# Reading side-chain replacements in a minibinder for an Rrf2 regulator

The target is an Rrf2 family transcriptional regulator from Planctomycetota.

Target sequence: MKISRSTGYALVAVGYVAQHYRDGAVLASRVSKQYGIPLEYLLKILQQLVRANVLRSKRGPRGGFFLARPAEGITLLEIIEAVDGPLFSHLQLAEQTNNEPFSLKMEKVCRTATEKVRDIFSQAKLSEIMGE

Starting binder: DAREEFKEEMLEILEELIKALDEAKEENENLDEDEYYEVKEELQDVADELREVDIDDPDEFFEVLIDFYFAAIEAIEFLIEIAED

The two are predicted to dock like this:
């Protein structure tokens, strides 16, 4: 499965919002200019993050985006999955291997590595990564 | 420090993935060698970035964490393709 550019953009967008939340709601245009993300594309990503309860939006002259929950309650895995769906849900193990010893060994290595990567991102709180 | 702990865990995963790639190359004659070298080089580059990152700079750390995500995913997907073959 192909890893989307949207995941990288989502991570940097949430990071930017977390860092500038104290100055009021963050305008999408600010994030777009900071990271060179086309605004129309960024707005679609931000909508996905709102649907996932990572961000909230507010309309009006003081509108923009802000964290929907405290940074201590948001994980990096949530941000990734808001854009790409469940991490590694596309793995097709066991049923598609030829059951040779090497194939089974690689399947186990892949499963172990996948679990470790998922564990890191599920435990990585936004506050712990972006805190100063 | 949480960032230091994340750094050490990421380095361990990168080393395990590099080891798995090397084992796959030795045991699989039909492995795509060009992709193997590209994937391995990226893992090594991210490991070097992690070793050099200023963990007290959250922006710098976050950028390296993103690089780790993409490098690890690409390596895992490559190994899955080998296992399916």
């Amino acid at each position: 499965m192909k890893i989307s550019r949207s995941t990288g953009y989502a991570l940097v967008a949430v990071g930017y919002v977390a860092q500038h939340y104290r100055d009021g709601a963050v305008l999408a245009s600010r994030v777009s200019k900071q990271y060179g993300i086309p605004l129309e594309y960024l707005l679609k990503i931000l909508q996905q993050l709102v649907r996932a309860n990572v961000l909230r939006s507010k309309r009006g002259p003081r509108g923009g985006f802000f964290l929907a929950r405290p940074a201590e309650g948001i994980t990096l895995l949530e941000i990734i999955e808001a854009v790409d769906g469940p991490l590694f849900s596309h793995l097709q193990l066991a049923e598609q291997t030829n059951n040779e010893p090497f194939s089974l060994k690689m399947e186990k290595v892949c499963r172990t590595a996948t679990e470790k990567v998922r564990d890191i991102f599920s435990q990585a709180k936004l506050s712990e990564i972006m805190g100063e | 420090d949480a960032r230091e702990e994340f750094k050490e865990e990421m380095l361990e995963i990168l080393e395990e993935l590099i080891k798995a790639l090397d084992e796959a190359k030795e045991e699989n004659e039909n492995l795509d060698e060009d992709e193997y070298y590209e994937v391995k080089e990226e893992l090594q580059d991210v490991a070097d970035e992690l070793r050099e990152v200023d963990i007290d700079d959250p922006d710098e750390f976050f950028e390296v964490l993103i690089d780790f995500y993409f490098a690890a995913i690409e390596a895992i997907e490559f190994l899955i393709e080998i296992a399916e073959d």

All structures and binding changes here are a computational model's predictions, not measurements.

## 1. Positions 23 and 79

Problem: The reference, the best design so far, is the starting binder. What happens with aspartate in place of its Glu23 (helix 1) and arginine in place of Leu79 (helix 3)?

Solution: The mutant is expected to be a much weaker binder. Glu23 formed a salt bridge with target Lys105, and Leu79 grazed target Met106 and Cys110. A shorter acid or a charge beside nonpolar residues could hurt, but the mutant cannot be placed reliably, leaving the cause uncertain.

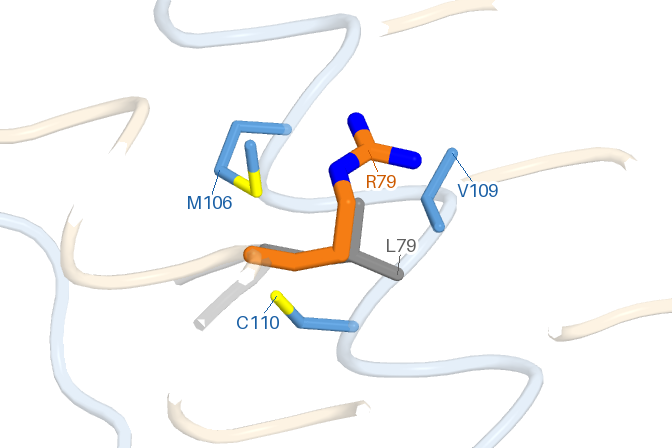
Arginine in place of Leu79 near target Met106, Val109 and Cys110, with the old side chain gray, the new orange and the target blue. Dashes in these pictures mark polar contacts in a single prediction; the discussion ignores those that don't recur across predictions.

## 2. Positions 16 and 76

Problem: How does the binder fare with glutamine in place of Glu16 (helix 1) and glycine in place of Ile76 (helix 3)?

Solution: These replacements are predicted to diminish binding greatly. The salt bridge to target Lys116 becomes a hydrogen bond. Ile76 rested against target Phe88 and Ala113, whereas glycine only brushes Cys110, probably leaving a gap and loosening the helix.

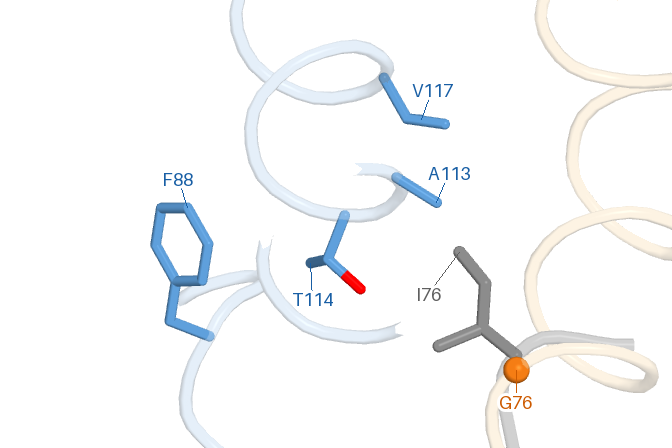
Glycine in place of Ile76, with target Phe88, Ala113, Thr114 and Val117.

## 3. Positions 69 and 73

Problem: What follows from histidine in place of Tyr69 and phenylalanine in place of Ile73, both in helix 3?

Solution: This is a poorer predicted binder. The smaller histidine keeps target Leu87 and Phe121 but loses Ile3, Thr7 and Ile80. Phenylalanine keeps target Phe88 and trades Ile3 for His90. Thinner hydrophobic packing may explain the decline.

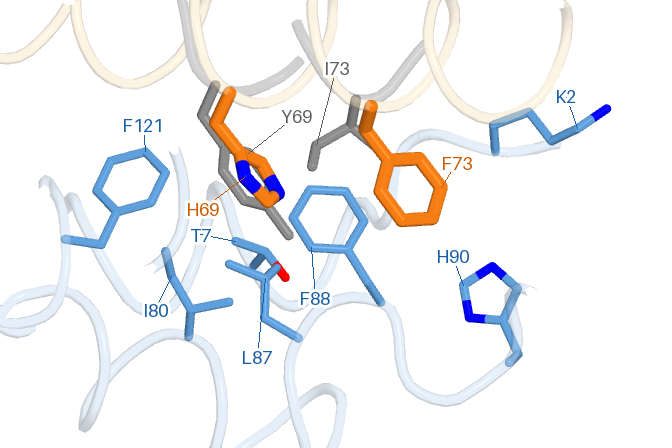
Histidine and phenylalanine in place of Tyr69 and Ile73, with target Thr7, Ile80, Leu87, Phe88, His90 and Phe121.

## 4. Positions 72 and 77

Problem: What if helix 3 carries arginine in place of both Ala72 and Glu77?

Solution: The mutant is predicted to bind far more weakly. Ala72 lay close to target Val117, and Glu77 skimmed target Met1, Lys2 and His90. Arginine may be too bulky at 72, though no dependable model of the complex emerges to show this.

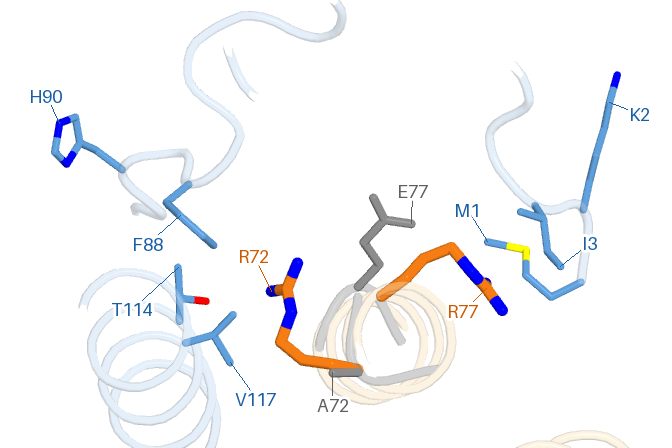
Arginines in place of Ala72 and Glu77, with target Met1, Lys2, His90 and Val117.

## 5. Positions 16 and 77

Problem: What if arginine in place of Glu77 comes instead with lysine in place of Glu16?

Solution: Predicted binding is essentially unchanged. Arg77 leans on target Met1, while Lys16 gives up the salt bridge to target Lys116. Tolerance here points to Gly76 in mutant 2 and Arg72 in mutant 4 as the likelier liabilities.

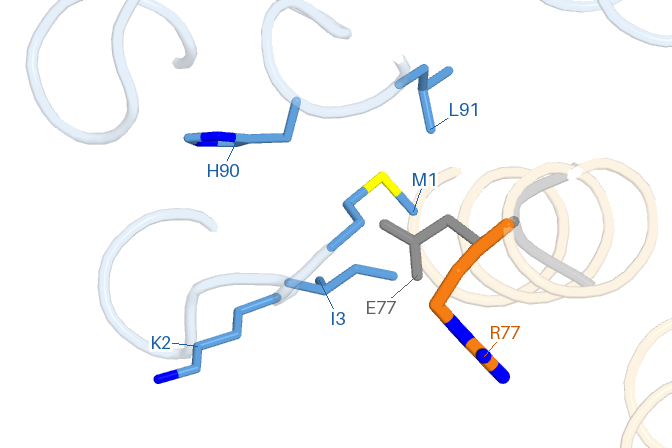
Arginine in place of Glu77, with target Met1, Lys2 and His90.

## 6. Positions 59 and 70

Problem: How does helix 3 take methionine in place of Asp59 and tyrosine in place of Phe70?

Solution: The pair is predicted to boost binding, and this mutant becomes the reference. Methionine exchanges a hydrogen bond to target Gln19 for packing against Val12, Tyr35 and Met130, a surface suited to a nonpolar chain. Tyrosine keeps target Ile3 and adds hydrogen bonds to the backbone of Ser4 and Gly8. Either replacement could contribute.

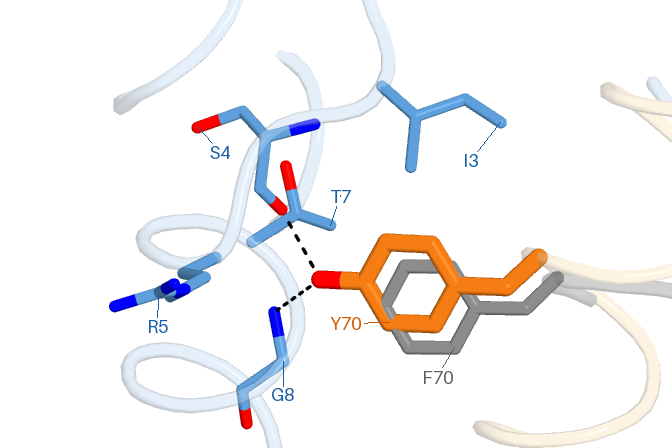
Tyrosine in place of Phe70, with target Ile3, Ser4 and Gly8.

## 7. Positions 61 and 70

Problem: What does leucine do in place of both Phe61 and Tyr70 in helix 3?

Solution: Expected binding stays about level, and the reference stands. Leu61 still meets target Ile129. Leu70 retains target Ile3 but loses the backbone hydrogen bonds, suggesting that they are dispensable.

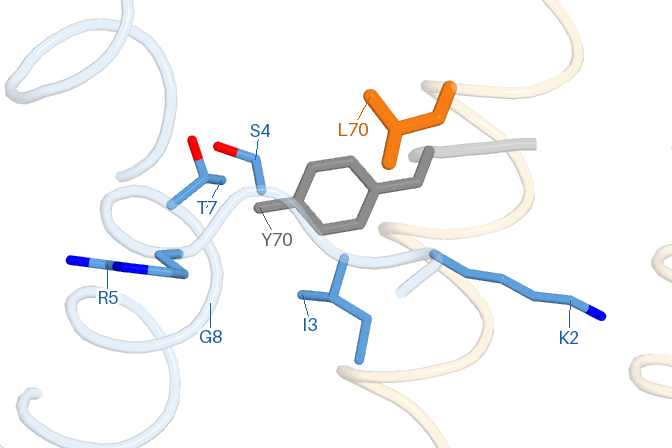
Leucine in place of Tyr70, with target Ile3, Ser4 and Gly8.

## 8. Positions 63 and 82

Problem: What comes of methionine in place of Glu63 and leucine in place of Ile82, both in helix 3?

Solution: The mutant is expected to be a stronger binder and takes over as the reference. Glu63 hardly reached target Tyr35, whereas methionine settles against target Val12. Leucine, like isoleucine, contacts target Phe102. Added nonpolar packing is a plausible reason, but neither replacement is tested alone.

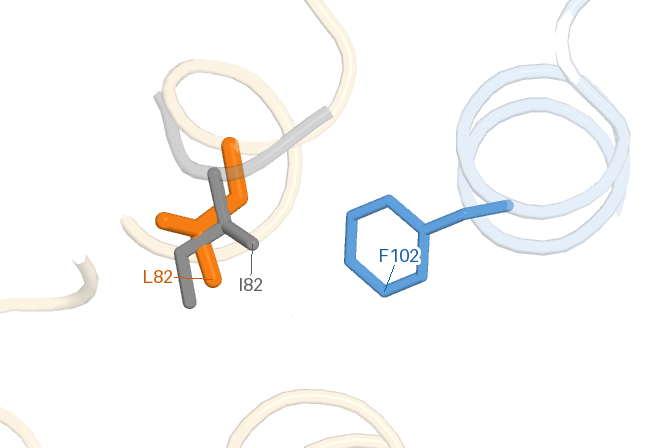
Leucine in place of Ile82, with target Phe102.

## 9. Positions 79 and 84

Problem: Late in helix 3, what is the effect of methionine in place of Leu79 and asparagine in place of Glu84?

Solution: The mutant and the reference are comparable predicted binders. Packing at 79 shifts from target Cys110 to Met106 and Val109, staying nonpolar. Position 84 remains peripheral, grazing target Leu93 instead of Gln92.

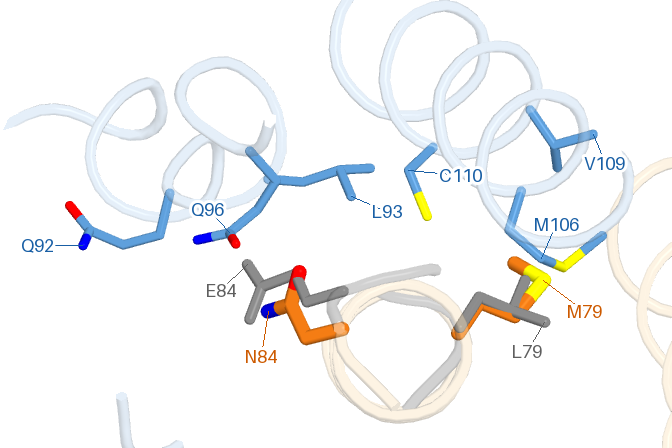
Methionine and asparagine in place of Leu79 and Glu84, with target Gln92, Leu93, Met106, Val109 and Cys110.

## 10. Positions 27 and 76

Problem: How does the binder respond to aspartate in place of Glu27 (helix 1) and glutamate in place of Ile76 (helix 3)?

Solution: A far poorer predicted binder results. The shorter Asp27 loses the salt bridge to target Lys105 and most contact with Phe102. Glu76 hydrogen-bonds to target Thr114 but leaves Phe88. Burying a charge probably costs more than that bonding repays; like glycine, glutamate cannot supply isoleucine's hydrophobic bulk.

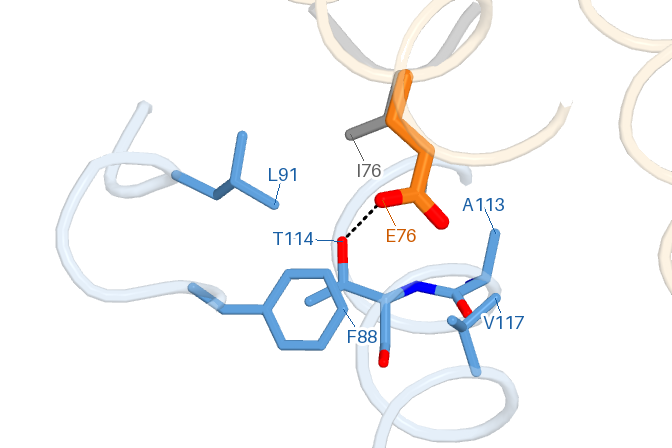
Glutamate in place of Ile76, with target Phe88, Ala113 and Thr114.

## 11. Positions 62 and 84

Problem: What happens with leucine in place of Phe62 and histidine in place of Glu84 in helix 3?

Solution: Predicted to bind more tightly, this mutant is the new reference. Leucine keeps target Leu11, Ile129 and Met130 while releasing Gly15 and Leu76. Histidine lies against target Gln92 and hydrogen-bonds to its backbone and to Glu107, where glutamate and asparagine made little contact. The gain could reflect these bonds, an easier fit at 62, or both.

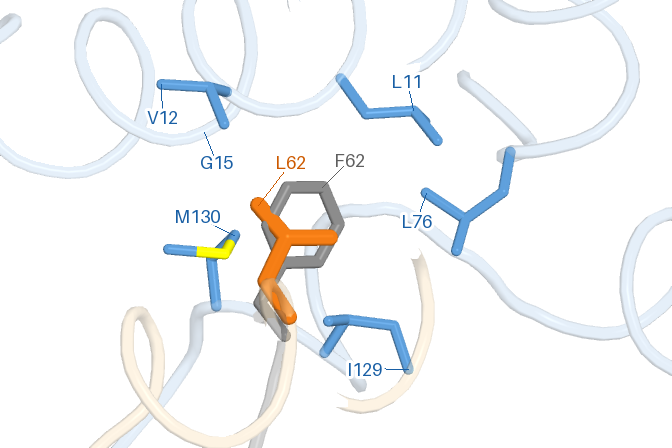
Leucine in place of Phe62, with target Leu11, Gly15, Leu76, Ile129 and Met130.

## 12. Positions 9 and 65

Problem: What results from serine in place of Glu9 (helix 1) and proline in place of Leu65 (helix 3)?

Solution: Together they are predicted to diminish binding. Serine still touches target Ile120. Proline keeps target Phe121 but loses Leu76 and, lacking a backbone amide hydrogen, may distort the helix.

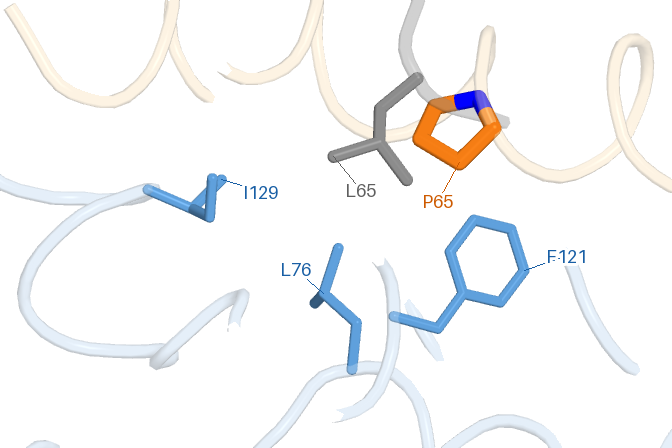
Proline in place of Leu65, with target Leu76, Phe121 and Ile129.

## 13. Positions 58 and 80

Problem: How does helix 3 fare with glycine in place of Pro58 and leucine in place of Ile80?

Solution: Little changes in predicted binding, so the reference stays. Glycine largely gives up proline's contact with target Met130. Leucine keeps target Leu93 and Cys110 and adds Leu91, so this patch seems to accept either branched side chain.

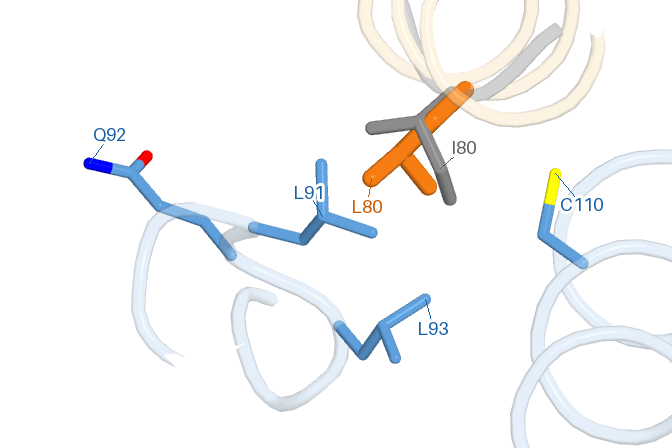
Leucine in place of Ile80, with target Leu91, Leu93 and Cys110.

## 14. Positions 10 and 28

Problem: What about leucine in place of Met10 (helix 1) and methionine in place of Asn28 (the following loop)?

Solution: The mutant is expected to be a weaker binder. Leu10 gains firmer contact with target Ile120, and Met28 meets target Phe102 as asparagine did, so these contacts do not explain the drop. Losses elsewhere, including the salt bridge from binder Glu27 to target Lys105, may contribute.

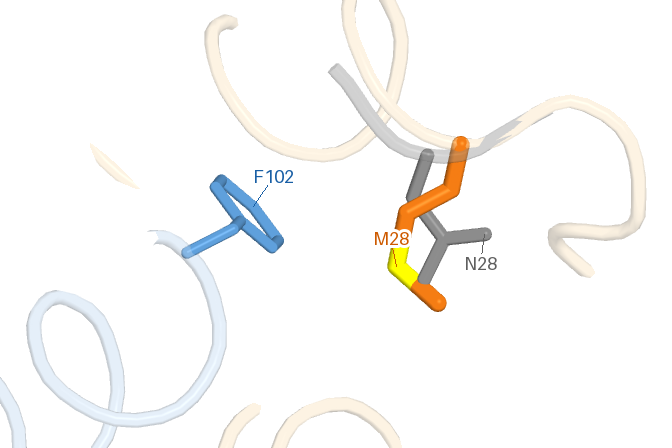
Methionine in place of Asn28, with target Phe102.

## 15. Positions 66 and 74

Problem: What follows from glutamate in place of Ile66 and alanine in place of Glu74 in helix 3?

Solution: The model predicts that this mutant binds more weakly. Ile66 covered target Gly8 and Leu11; glutamate keeps only Gly8 and brings charge to a nonpolar surface. That seems the likelier cause, since Ala74 forfeits just a faint contact with target Ile3.

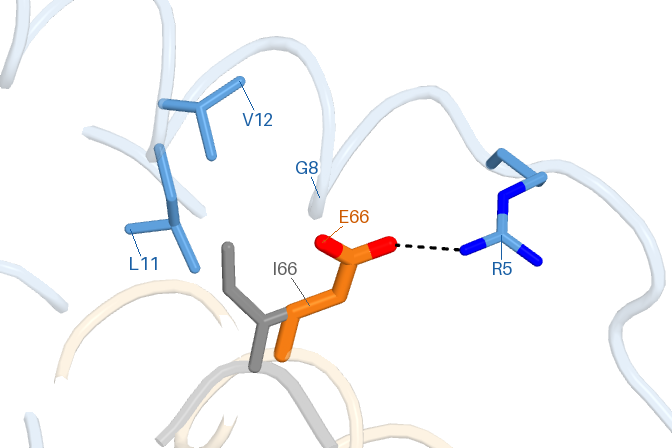
Glutamate in place of Ile66, with target Gly8, Leu11 and Val12.

## 16. Positions 62 and 80

Problem: What if helix 3 has tyrosine in place of Leu62 and leucine in place of Ile80?

Solution: This is a poorer predicted binder. Leu80 keeps target Leu93 and Cys110 and was tolerated in mutant 13, so suspicion falls on tyrosine. It regains phenylalanine's contacts with target Gly15 and Leu76 and hydrogen-bonds to the Leu11 backbone. However, binder Met59, Met63 and Ile66 each lose packing, suggesting that the ring crowds its neighbors.

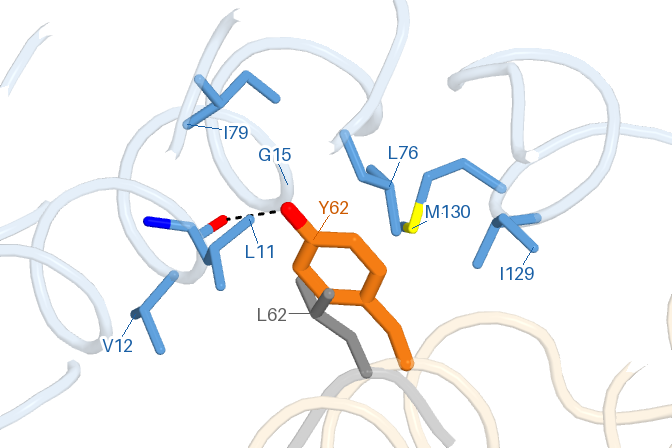
Tyrosine in place of Leu62, with target Leu11, Gly15, Leu76, Ile129 and Met130.

## What this target wants

Mutant 11 is the best design and is expected to be a much stronger binder than the start. It carries Met59, Leu62, Met63, Tyr70, Leu82 and His84.

Final binder: DAREEFKEEMLEILEELIKALDEAKEENENLDEDEYYEVKEELQDVADELREVDIDDPMEFLMVLIDFYYAAIEAIEFLIELAHD

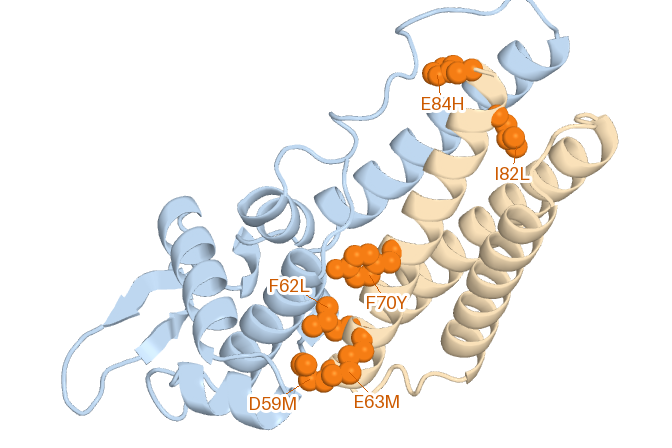
The final complex, with the target pale blue, the binder pale orange and side chains that differ from the start as orange spheres.

The predictions, all from paired replacements, favor a hydrophobic face along binder helix 3. At one end, methionines at 59 and 63 lie by target Tyr35, while Leu62, Leu65 and Ile66 cover target Leu11, Leu76 and Met130. In the middle, Tyr69 reaches target Leu87 and Phe121, and Ile73 and Ile76 flank target Phe88. Binder positions 61, 70, 79 and 80 accept more than one hydrophobic side chain.

Polar contacts suit the edges: binder His84 bonds to target Gln92 and Glu107, and the glutamates at binder positions 23 and 27 appear worth keeping for target Lys105. Binder positions 16 and 77 tolerate a joint charge reversal.

The predictions discourage charge at binder positions 66, 72, 76 and 79, glycine at 76, proline at 65, tyrosine at 62, and histidine at 69 paired with phenylalanine at 73.